The target is the Immunity protein 35 domain-containing protein of Bacteroides fragilis.

Target sequence: METKHLSAKEAMELAVQKREKELSLDVIMESIRERALNGFDYWMTFGVVTEKEEKFLRDNRYRISRFGNGCVQVYWKPKQA

Starting antibody Fv, with heavy chain (HC) and light chain (LC) each numbered sequentially: VH: QVQLQQSGADLVRPGASVKLSCTASGFTFTEYDMHWVKQRPEQGLEWIGRIDPEDGVTKYAPKFQDKATLTADTSSNTAYLQLSSLTSEDTAVYYCGRDLPFDSWGQGTTLTVSS VL: DIVMTQSQKLMSTSVGDRVSITCKASQIVKNQLAWYQQKPGQSPKPLIYLASNRHTGVPDRFTGSGSGTDFTLTINNVQSDDLADYFCLQDYQYPLTFGAGTKLELK

Co-folded model of the target and the binder:
């Protein structure tokens, strides 16, 4: 069975594309702050929220929903069982 | 399948009150804010307000603060819009919609206020 | 209140054309802008959210662009099924506000 070949250049280009979409934690937290100050209970993005950032948010009692279209929603409602 | 089923058309007299309903299915009702919108041909779409069904907390557009009351009944998965002191300006189609930004809409309820 | 202005109330087009519908916010709404389609006798249907992201099932010929205050919905290769009213909505701050709509009709 032949596996699909990926060149080192192609792998580097994929890594660069991923990094360009990654949101910093500072941007995420500032976005959440702005939404909360405007009275909303959630924030949505099509930017990349990394696994480390997701864990940080969950550890701080945020709820995270990920959708198949690449959308991520972050909620800070007080009650979710 | 997400569905929002609204109550049927209503004809009411000026000065009365009316309560319109929006029954949800296909999703966990308490996880999403429910919104209400008024539509008239010359004024387009106007956001009335929203309610969080879990705790009953509401937000209203200032124009509707003294006109509209939003409630929700989690036992029946139903959101309600009550309109008071009806006038001809309240004649419109009213929509309910789930969570921002209206990823699901009810079919609309036509309210006619006529003397 | 943030006023959403769709300066074109009526646009006439032909099947196969490319059409651009604009929406301008009276103040910055960042990317918190959605587009809806409404056909006569029907409730609105979602097209675009967060300025440029198509809702599930929306054809690729619908594209959204813009940020801040100036937004555009572009329909490539217009079909007769696309003849409808199109509304923008800002959800950047309360109260939520809609544009007055743009009707797309066939020449």
């Amino acid at each position: 069975m032949e596996t699909k070949h990926l060149s080192a250049k192609e792998a580097m280009e994929l890594a660069v594309q991923k990094r360009e979409k990654e949101l910093s934690l500072d941007v995420i937290m500032e976005s959440i702050r702005e939404r909360a100050l405007n009275g909303f209970d959630y924030w949505m993005t099509f930017g990349v929220v990394t696994e480390k950032e997701e864990k940080f948010l969950r550890d701080n009692r945020y709820r995270i929903s990920r959708f198949g279209n690449g959308c991520v929603q972050v909620y800070w409602k007080p009650k979710q069982a | 399948q997400v569905q929002l089923q609204q109550s049927g058309a209503d004809l009411v007299r000026p000065g009365a009150s009316v309560k319109l309903s929006c029954t949800a299915s296909g999703f966990t009702f308490t996880e999403y804010d429910m919104h209400w919108v008024k539509q008239r041909p010359e004024q387009g779409l106007e956001w009335i307000g929203r309610i969080d069904p879990e705790d009953g907390v509401t937000k209203y557009a200032p124009k509707f603060q003294d006109k509209a009351t939003l409630t929700a009944d989690t036992s029946s998965n139903t959101a309600y819009l009550q309109l008071s002191s009806l006038t001809s300006e309240d004649t419109a189609v009213y929509y309910c919609g789930r969570d921002l930004p209206f990823d699901s809409w009810g079919q609309g309820t036509t309210l006619t206020v006529s003397s | 209140d943030i006023v959403m202005t769709q300066s074109q109330k009526l646009m006439s087009t032909s099947v196969g054309d490319r059409v651009s519908i604009t929406c301008k916010a009276s103040q910055i709404v960042k990317n918190q802008l959605a587009w809806y389609q409404q056909k006569p006798g029907q409730s609105p249907k979602p097209l675009i959210y967060l300025a440029s992201n198509r809702h599930t099932g929306v054809p690729d010929r619908f594209t959204g662009s813009g940020s801040g205050t100036d937004f555009t919905l572009t329909i490539n290769n217009v079909q007769s099924d696309d003849l409808a009213d199109y509304f923008c909505l800002q959800d950047y701050q309360y109260p939520l506000t809609f544009g007055a709509g743009t009707k797309l009709e066939l020449k």

All structures and effects described here are computed, not measured.

The first step combines HC Glu31→Ile and LC Leu50→Lys. Glu31 grazes target Arg63, while Leu50, in CDR-L2, rests on target Met44, Thr45 and Phe46. The calculation strongly disfavors the pair. No reliable pose emerges, but a charge on that largely nonpolar patch and the loss of an acid near arginine are both plausible costs.

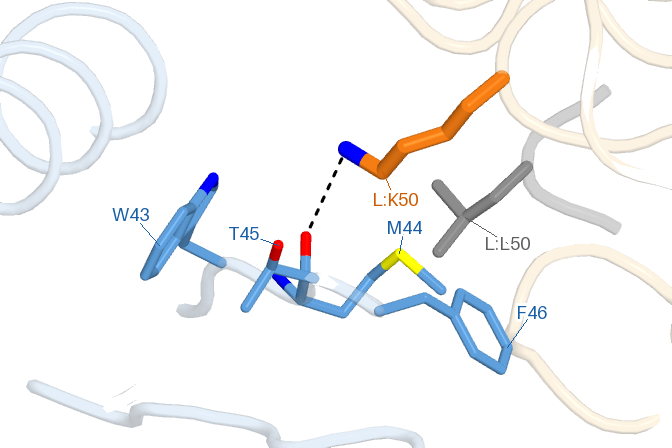
LC Leu50→Lys beside target Trp43, Met44, Thr45 and Phe46, with the old side chain gray, the new one orange and target residues blue. Only one of the repeated predictions is pictured each time, with dashes for its possible hydrogen bonds; the text counts only contacts that most of the models share.

HC Pro101→Ala changes a CDR-H3 residue with no lasting target contact. The mutant is expected to be a weaker binder. Its pose is uncertain, so contacts cannot explain why; proline's rigid ring may help shape the loop.

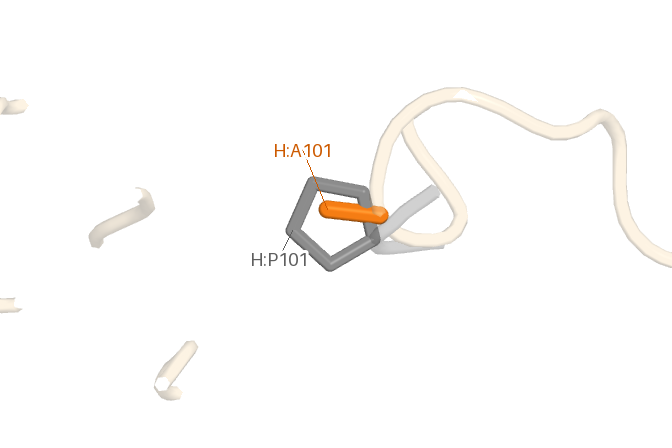
HC Pro101→Ala, with no target residue near enough to draw.

Next comes LC His55→Asp, at a CDR-L2 position that makes no consistent contact. This mutation is favored by the calculation and gives the new parent. Asp55 hydrogen-bonds to target Asn69, and neighboring LC Thr56 bonds to the same residue's backbone; HC Thr30 also gains a backbone hydrogen bond with target Lys79. A short carboxylate is a good acceptor for an asparagine amide, which probably helps secure this target loop.

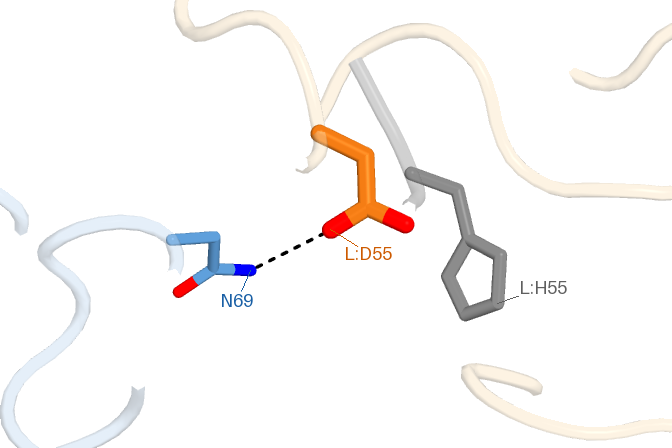
LC His55→Asp beside target Asn69.

HC Phe29→Asp is paired with LC Leu50→Ile. Phe29, in CDR-H1, has no steady partner on the target, and Leu50 lies on the Met44–Phe46 patch. A stronger binder is expected, and both mutations enter the parent. Ile50 keeps the same packing, Asp29 just reaches target Lys79, and HC Arg50 gains a salt bridge to target Asp41, although the Thr30 bond disappears. Better charge pairing may be responsible, but neither mutation can be credited alone.

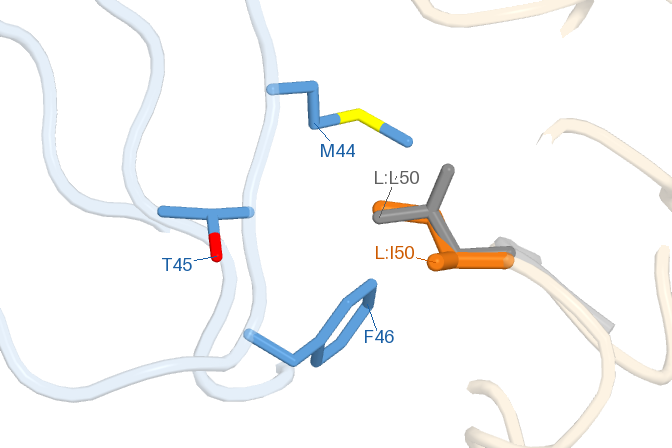
LC Leu50→Ile beside target Met44, Thr45 and Phe46.

The following step makes HC Asp52→Glu and HC Leu100→Ile. Asp52, in CDR-H2, forms a salt bridge with target Lys77, and Leu100, in CDR-H3, leans on target Gln73. The calculation disfavors the combination. Glu52 keeps the bridge but comes near the like-charged target Asp41, Ile100 packs against target Tyr42 instead, and the HC Arg50 bridge is lost. The longer acid may upset a closely spaced set of charges.

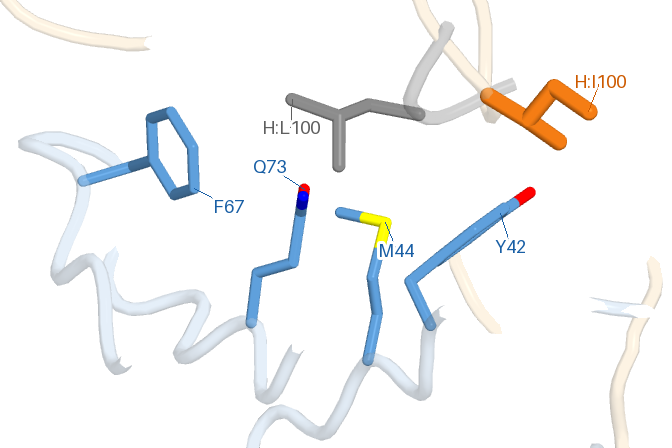
HC Leu100→Ile beside target Tyr42, Met44, Phe67 and Gln73.

LC Asn53→Arg and LC Asp91→Phe replace a residue lying against target Phe46 and one holding target Arg35 by a salt bridge and a backbone hydrogen bond. This variant is expected to be a much weaker binder. It has no dependable pose. Phenylalanine cannot balance the charge of Arg35, a likely penalty, though Arg53 may also contribute.

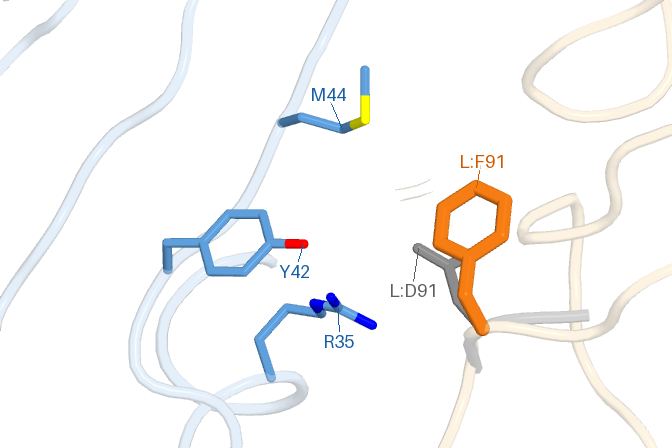
LC Asp91→Phe beside target Arg35, Tyr42 and Met44.

LC Asn53→His alters the CDR-L2 contact with target Phe46 on its own. It is disfavored by the calculation. His53 still meets Phe46, and HC Leu100 gains a backbone hydrogen bond with target Tyr42, but LC Asp55 lets go of target Asn69. The bulkier ring may fit less well at this edge of the interface.

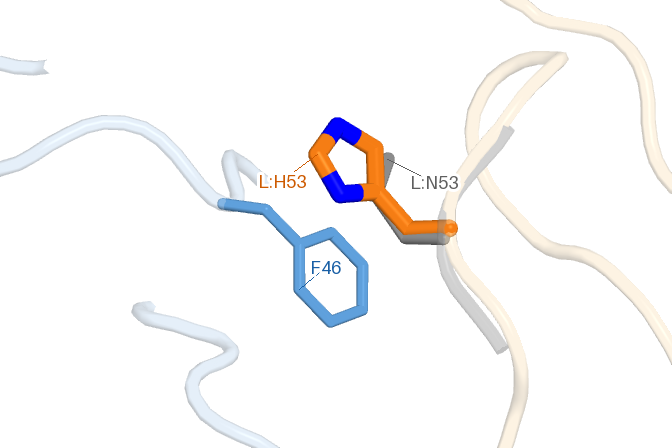
LC Asn53→His beside target Phe46.

In the next step, HC Val57→Ile accompanies LC Tyr94→Gln. Val57 skims target Lys77, while Tyr94, in CDR-L3, sits against target Phe40. Weaker binding is expected. Ile57 makes no steady contact; Gln94 stays on Phe40 and, like HC Arg50, hydrogen-bonds to the backbone of target Gly39. These bonds may not make up for losing tyrosine's broad aromatic face.

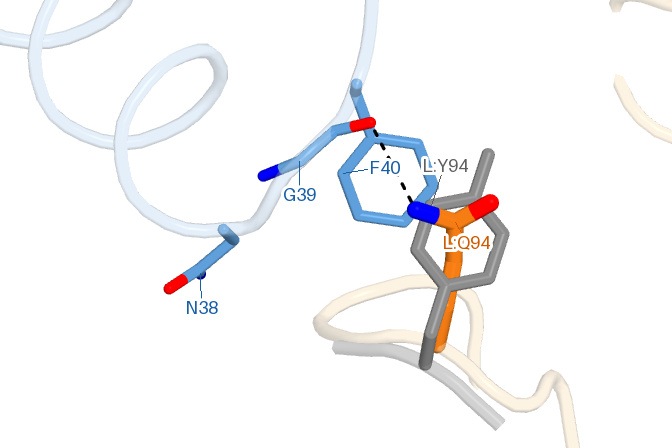
LC Tyr94→Gln beside target Asn38, Gly39 and Phe40.

HC Leu100→Ser and LC Asp55→His change the residues that touch target Gln73 and Asn69, respectively. The calculation disfavors them together. Ser100 hydrogen-bonds to Gln73 and touches target Met44, but His55 has no stable partner. Undoing the earlier gain at LC 55 could account for the result, so serine's own effect is unclear.

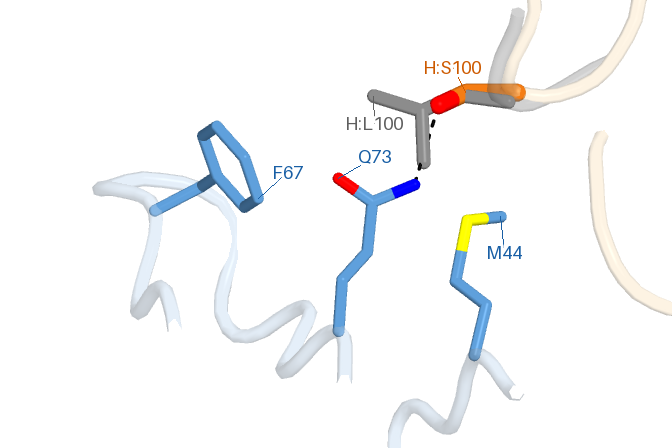
HC Leu100→Ser beside target Met44, Phe67 and Gln73.

HC Asp99→Met is tested with LC Asn53→Lys. Asp99, in CDR-H3, only brushes target Tyr42 and Gln73, and Asn53 adjoins target Phe46. The result is expected to be a weaker binder. Met99 finds no regular contact. Lys53 remains on Phe46, but LC Tyr49 loses that residue, LC Ile50 loses target Thr45, and the Asp55 bond goes, suggesting that the region around CDR-L2 has loosened.

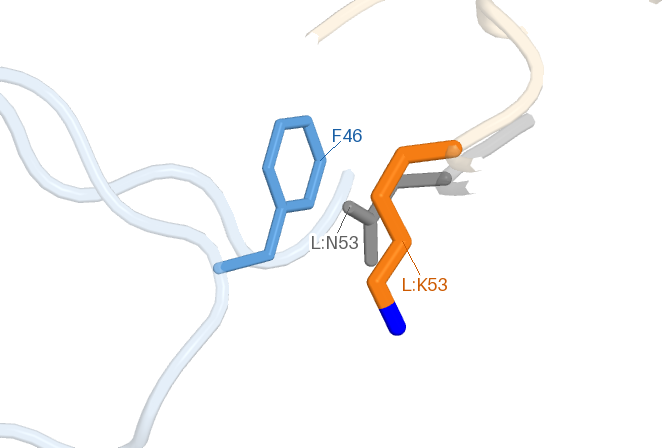
LC Asn53→Lys beside target Phe46.

LC Asn53→Phe and LC Gln93→Val put hydrophobic groups where the parent's amides contact target Phe46 and lightly touch target Asn38 and Phe40, respectively. The pair is heavily disfavored by the calculation. Phe53 lies against Phe46 and Val93 against Asn38, so the contacts offer little explanation for so large a drop.

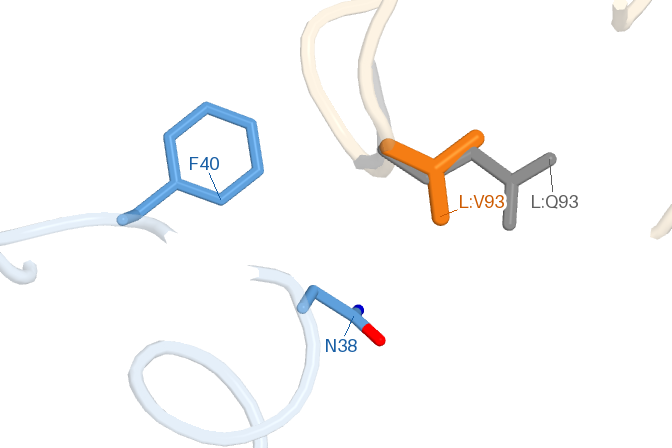
LC Gln93→Val beside target Asn38 and Phe40.

HC Asp99→Ile comes with LC Ile50→Leu, a return to the starting residue. Asp99 sits at the fringe of target Tyr42 and Gln73, and Ile50 covers the Met44–Phe46 patch. This design is expected to be a stronger binder and becomes the parent. Leu50 covers the same patch, while Ile99 now packs against target Phe67. Trading a poorly paired charge for a branched hydrophobe that reaches this ring is the likely benefit, though it is not tested alone.

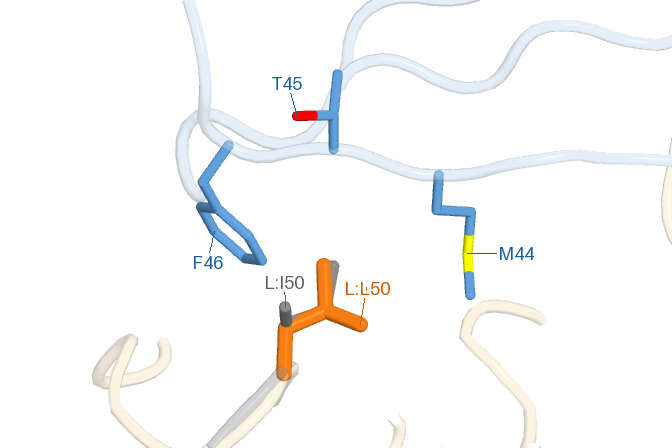
LC Ile50→Leu beside target Met44, Thr45 and Phe46.

LC Asn53→His and LC Tyr94→His change the contacts with target Phe46 and Phe40, respectively. The calculation disfavors this step. Both histidines keep those partners, and His94 adds packing on target Gly39 and a bond to the Asn38 backbone. However, LC Tyr49 leaves Phe46, the Asp55 bond breaks, and HC Asp33 nears target Asp41. His53, already costly alone, may be enough to explain the loss.

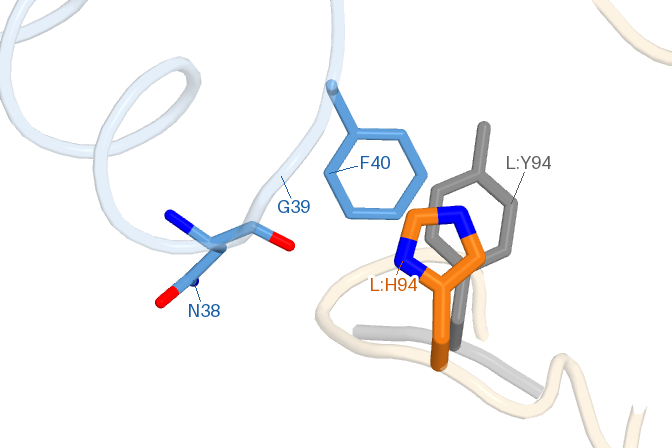
LC Tyr94→His beside target Asn38, Gly39 and Phe40.

HC Val57→Glu places an acid in CDR-H2, where valine just grazes target Lys77. Predicted binding is essentially unchanged, and the parent is kept. Glu57 forms a salt bridge with Lys77 but also approaches target Asp41, which loses its bridge to HC Arg50. The gain and the costs appear to cancel.

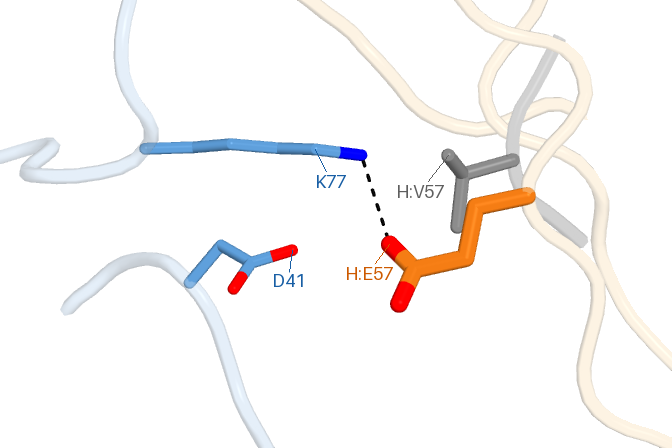
HC Val57→Glu beside target Asp41 and Lys77.

LC Lys30→Asn is combined with LC Asn53→His. Lys30, in CDR-L1, lies along target Glu34 and forms a salt bridge with it; Asn53 touches target Phe46. A weaker binder is expected. Asn30 offers Glu34 only a neutral hydrogen bond, and although His53 stays on Phe46, the Asp55 bond is lost again. Giving up the charge pair probably hurts, but its share cannot be separated from histidine's.

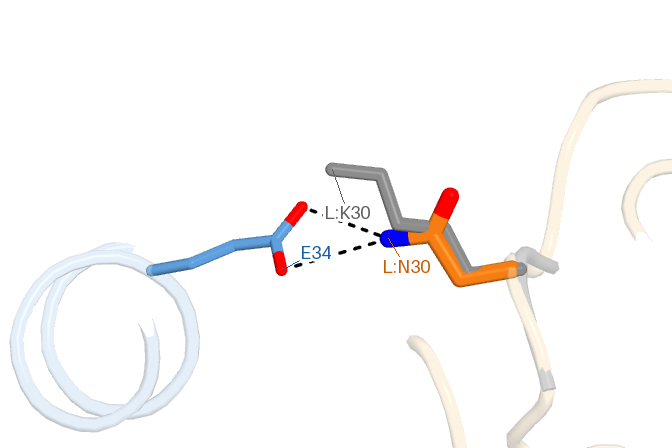
LC Lys30→Asn beside target Glu34.

Another step joins HC Met34→Trp, at a position without steady target contact, to LC Asn53→His beside target Phe46. The calculation disfavors the variant. Trp34 gains no partner and His53 keeps Phe46. HC Tyr32 bonds to target Ser65, but HC Asp33 and Asp52 draw near target Asp41, possibly adding repulsion. The Asp55 bond survives here, so its loss cannot be the whole explanation for the His53 variants.

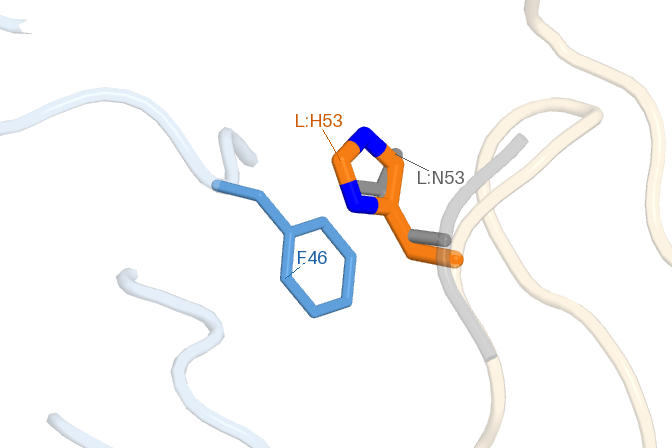
LC Asn53→His beside target Phe46.

HC Leu100→Phe and LC Tyr94→Ser enlarge one side chain and shrink another. In this parent, Leu100 rests on target Met44 and Cys71, and Tyr94 on target Phe40. Far weaker binding is expected. Phe100 keeps its partners and adds target Tyr42, but Ser94 scarcely reaches Phe40 and the HC Arg50 bridge disappears. Uncovering Phe40 is a likely cost, and the larger CDR-H3 residue may also shift the fit.

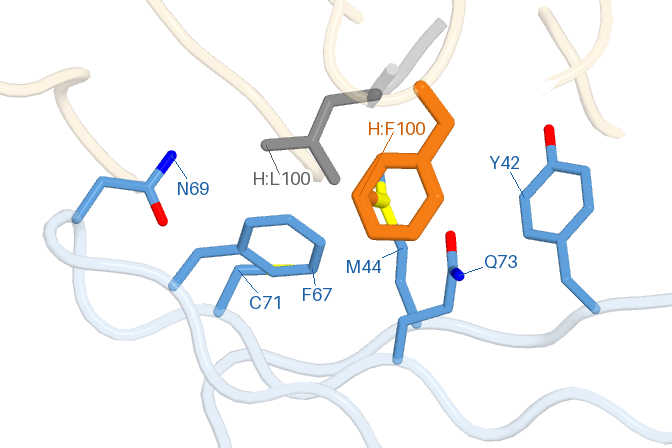
HC Leu100→Phe beside target Tyr42, Met44, Phe67, Asn69, Cys71 and Gln73.

HC Ile99→Ala and LC Asn53→His replace the residues lying against target Phe67 and Phe46, respectively. The step is disfavored by the calculation. His53 retains its contact, but Ala99 only brushes target Gln73. HC Tyr32 gains target Ser65, while HC Asp55 loses its bridge to target Lys77 and LC Tyr92 its packing on target Glu34. Alanine seems too short to reach Phe67, although His53 again clouds the attribution.

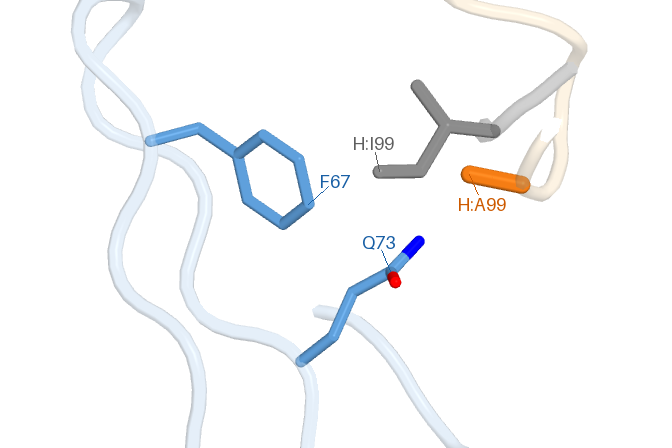
HC Ile99→Ala beside target Phe67 and Gln73.

The best design overall carries HC Phe29→Asp, HC Asp99→Ile and LC His55→Asp. It is expected to be a much stronger binder than the start, with moderate confidence in its modelled interface.

Final sequence: VH: QVQLQQSGADLVRPGASVKLSCTASGFTDTEYDMHWVKQRPEQGLEWIGRIDPEDGVTKYAPKFQDKATLTADTSSNTAYLQLSSLTSEDTAVYYCGRILPFDSWGQGTTLTVSS VL: DIVMTQSQKLMSTSVGDRVSITCKASQIVKNQLAWYQQKPGQSPKPLIYLASNRDTGVPDRFTGSGSGTDFTLTINNVQSDDLADYFCLQDYQYPLTFGAGTKLELK

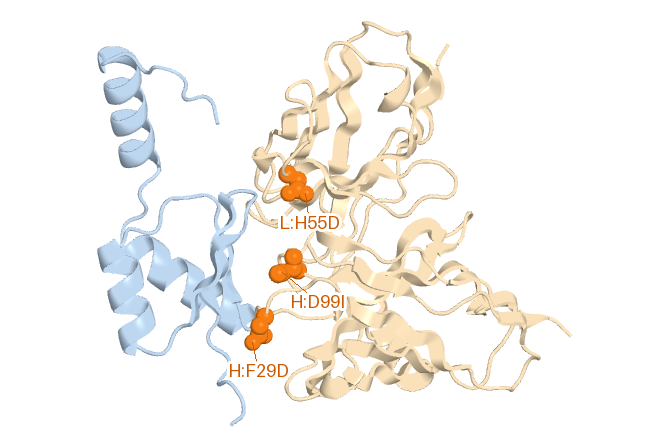
The final complex, with the target pale blue, the binder pale orange and side chains that differ from the start as orange spheres.

For this target, the predictions favor nonpolar packing flanked by matched charges. HC Ile99 covers target Phe67, HC Leu100 meets Met44 and Cys71, and leucine or isoleucine at LC 50 fits Met44, Thr45 and Phe46. Target Phe46 also takes LC Tyr49 and the small, neutral LC Asn53, while target Phe40 takes LC Tyr94 and Leu96.

Among the polar contacts, LC Asp55 hydrogen-bonding to target Asn69 has the clearest support. The favored design also sets acids against the target's basic residues: HC Glu31 against Arg63 and Lys79, HC Asp52 and Asp55 against Lys77, and LC Asp91 against Arg35. In turn, HC Arg50 pairs with target Asp41, and LC Lys30, alongside Tyr92, with target Glu34.

The predictions argue against larger side chains at LC 53, replacing HC Pro101 with alanine, and crowding more acid near target Asp41. Lysine at LC 50, smaller residues at LC 94 and substitutes for HC Leu100 also look unpromising, though each was tried only alongside another mutation.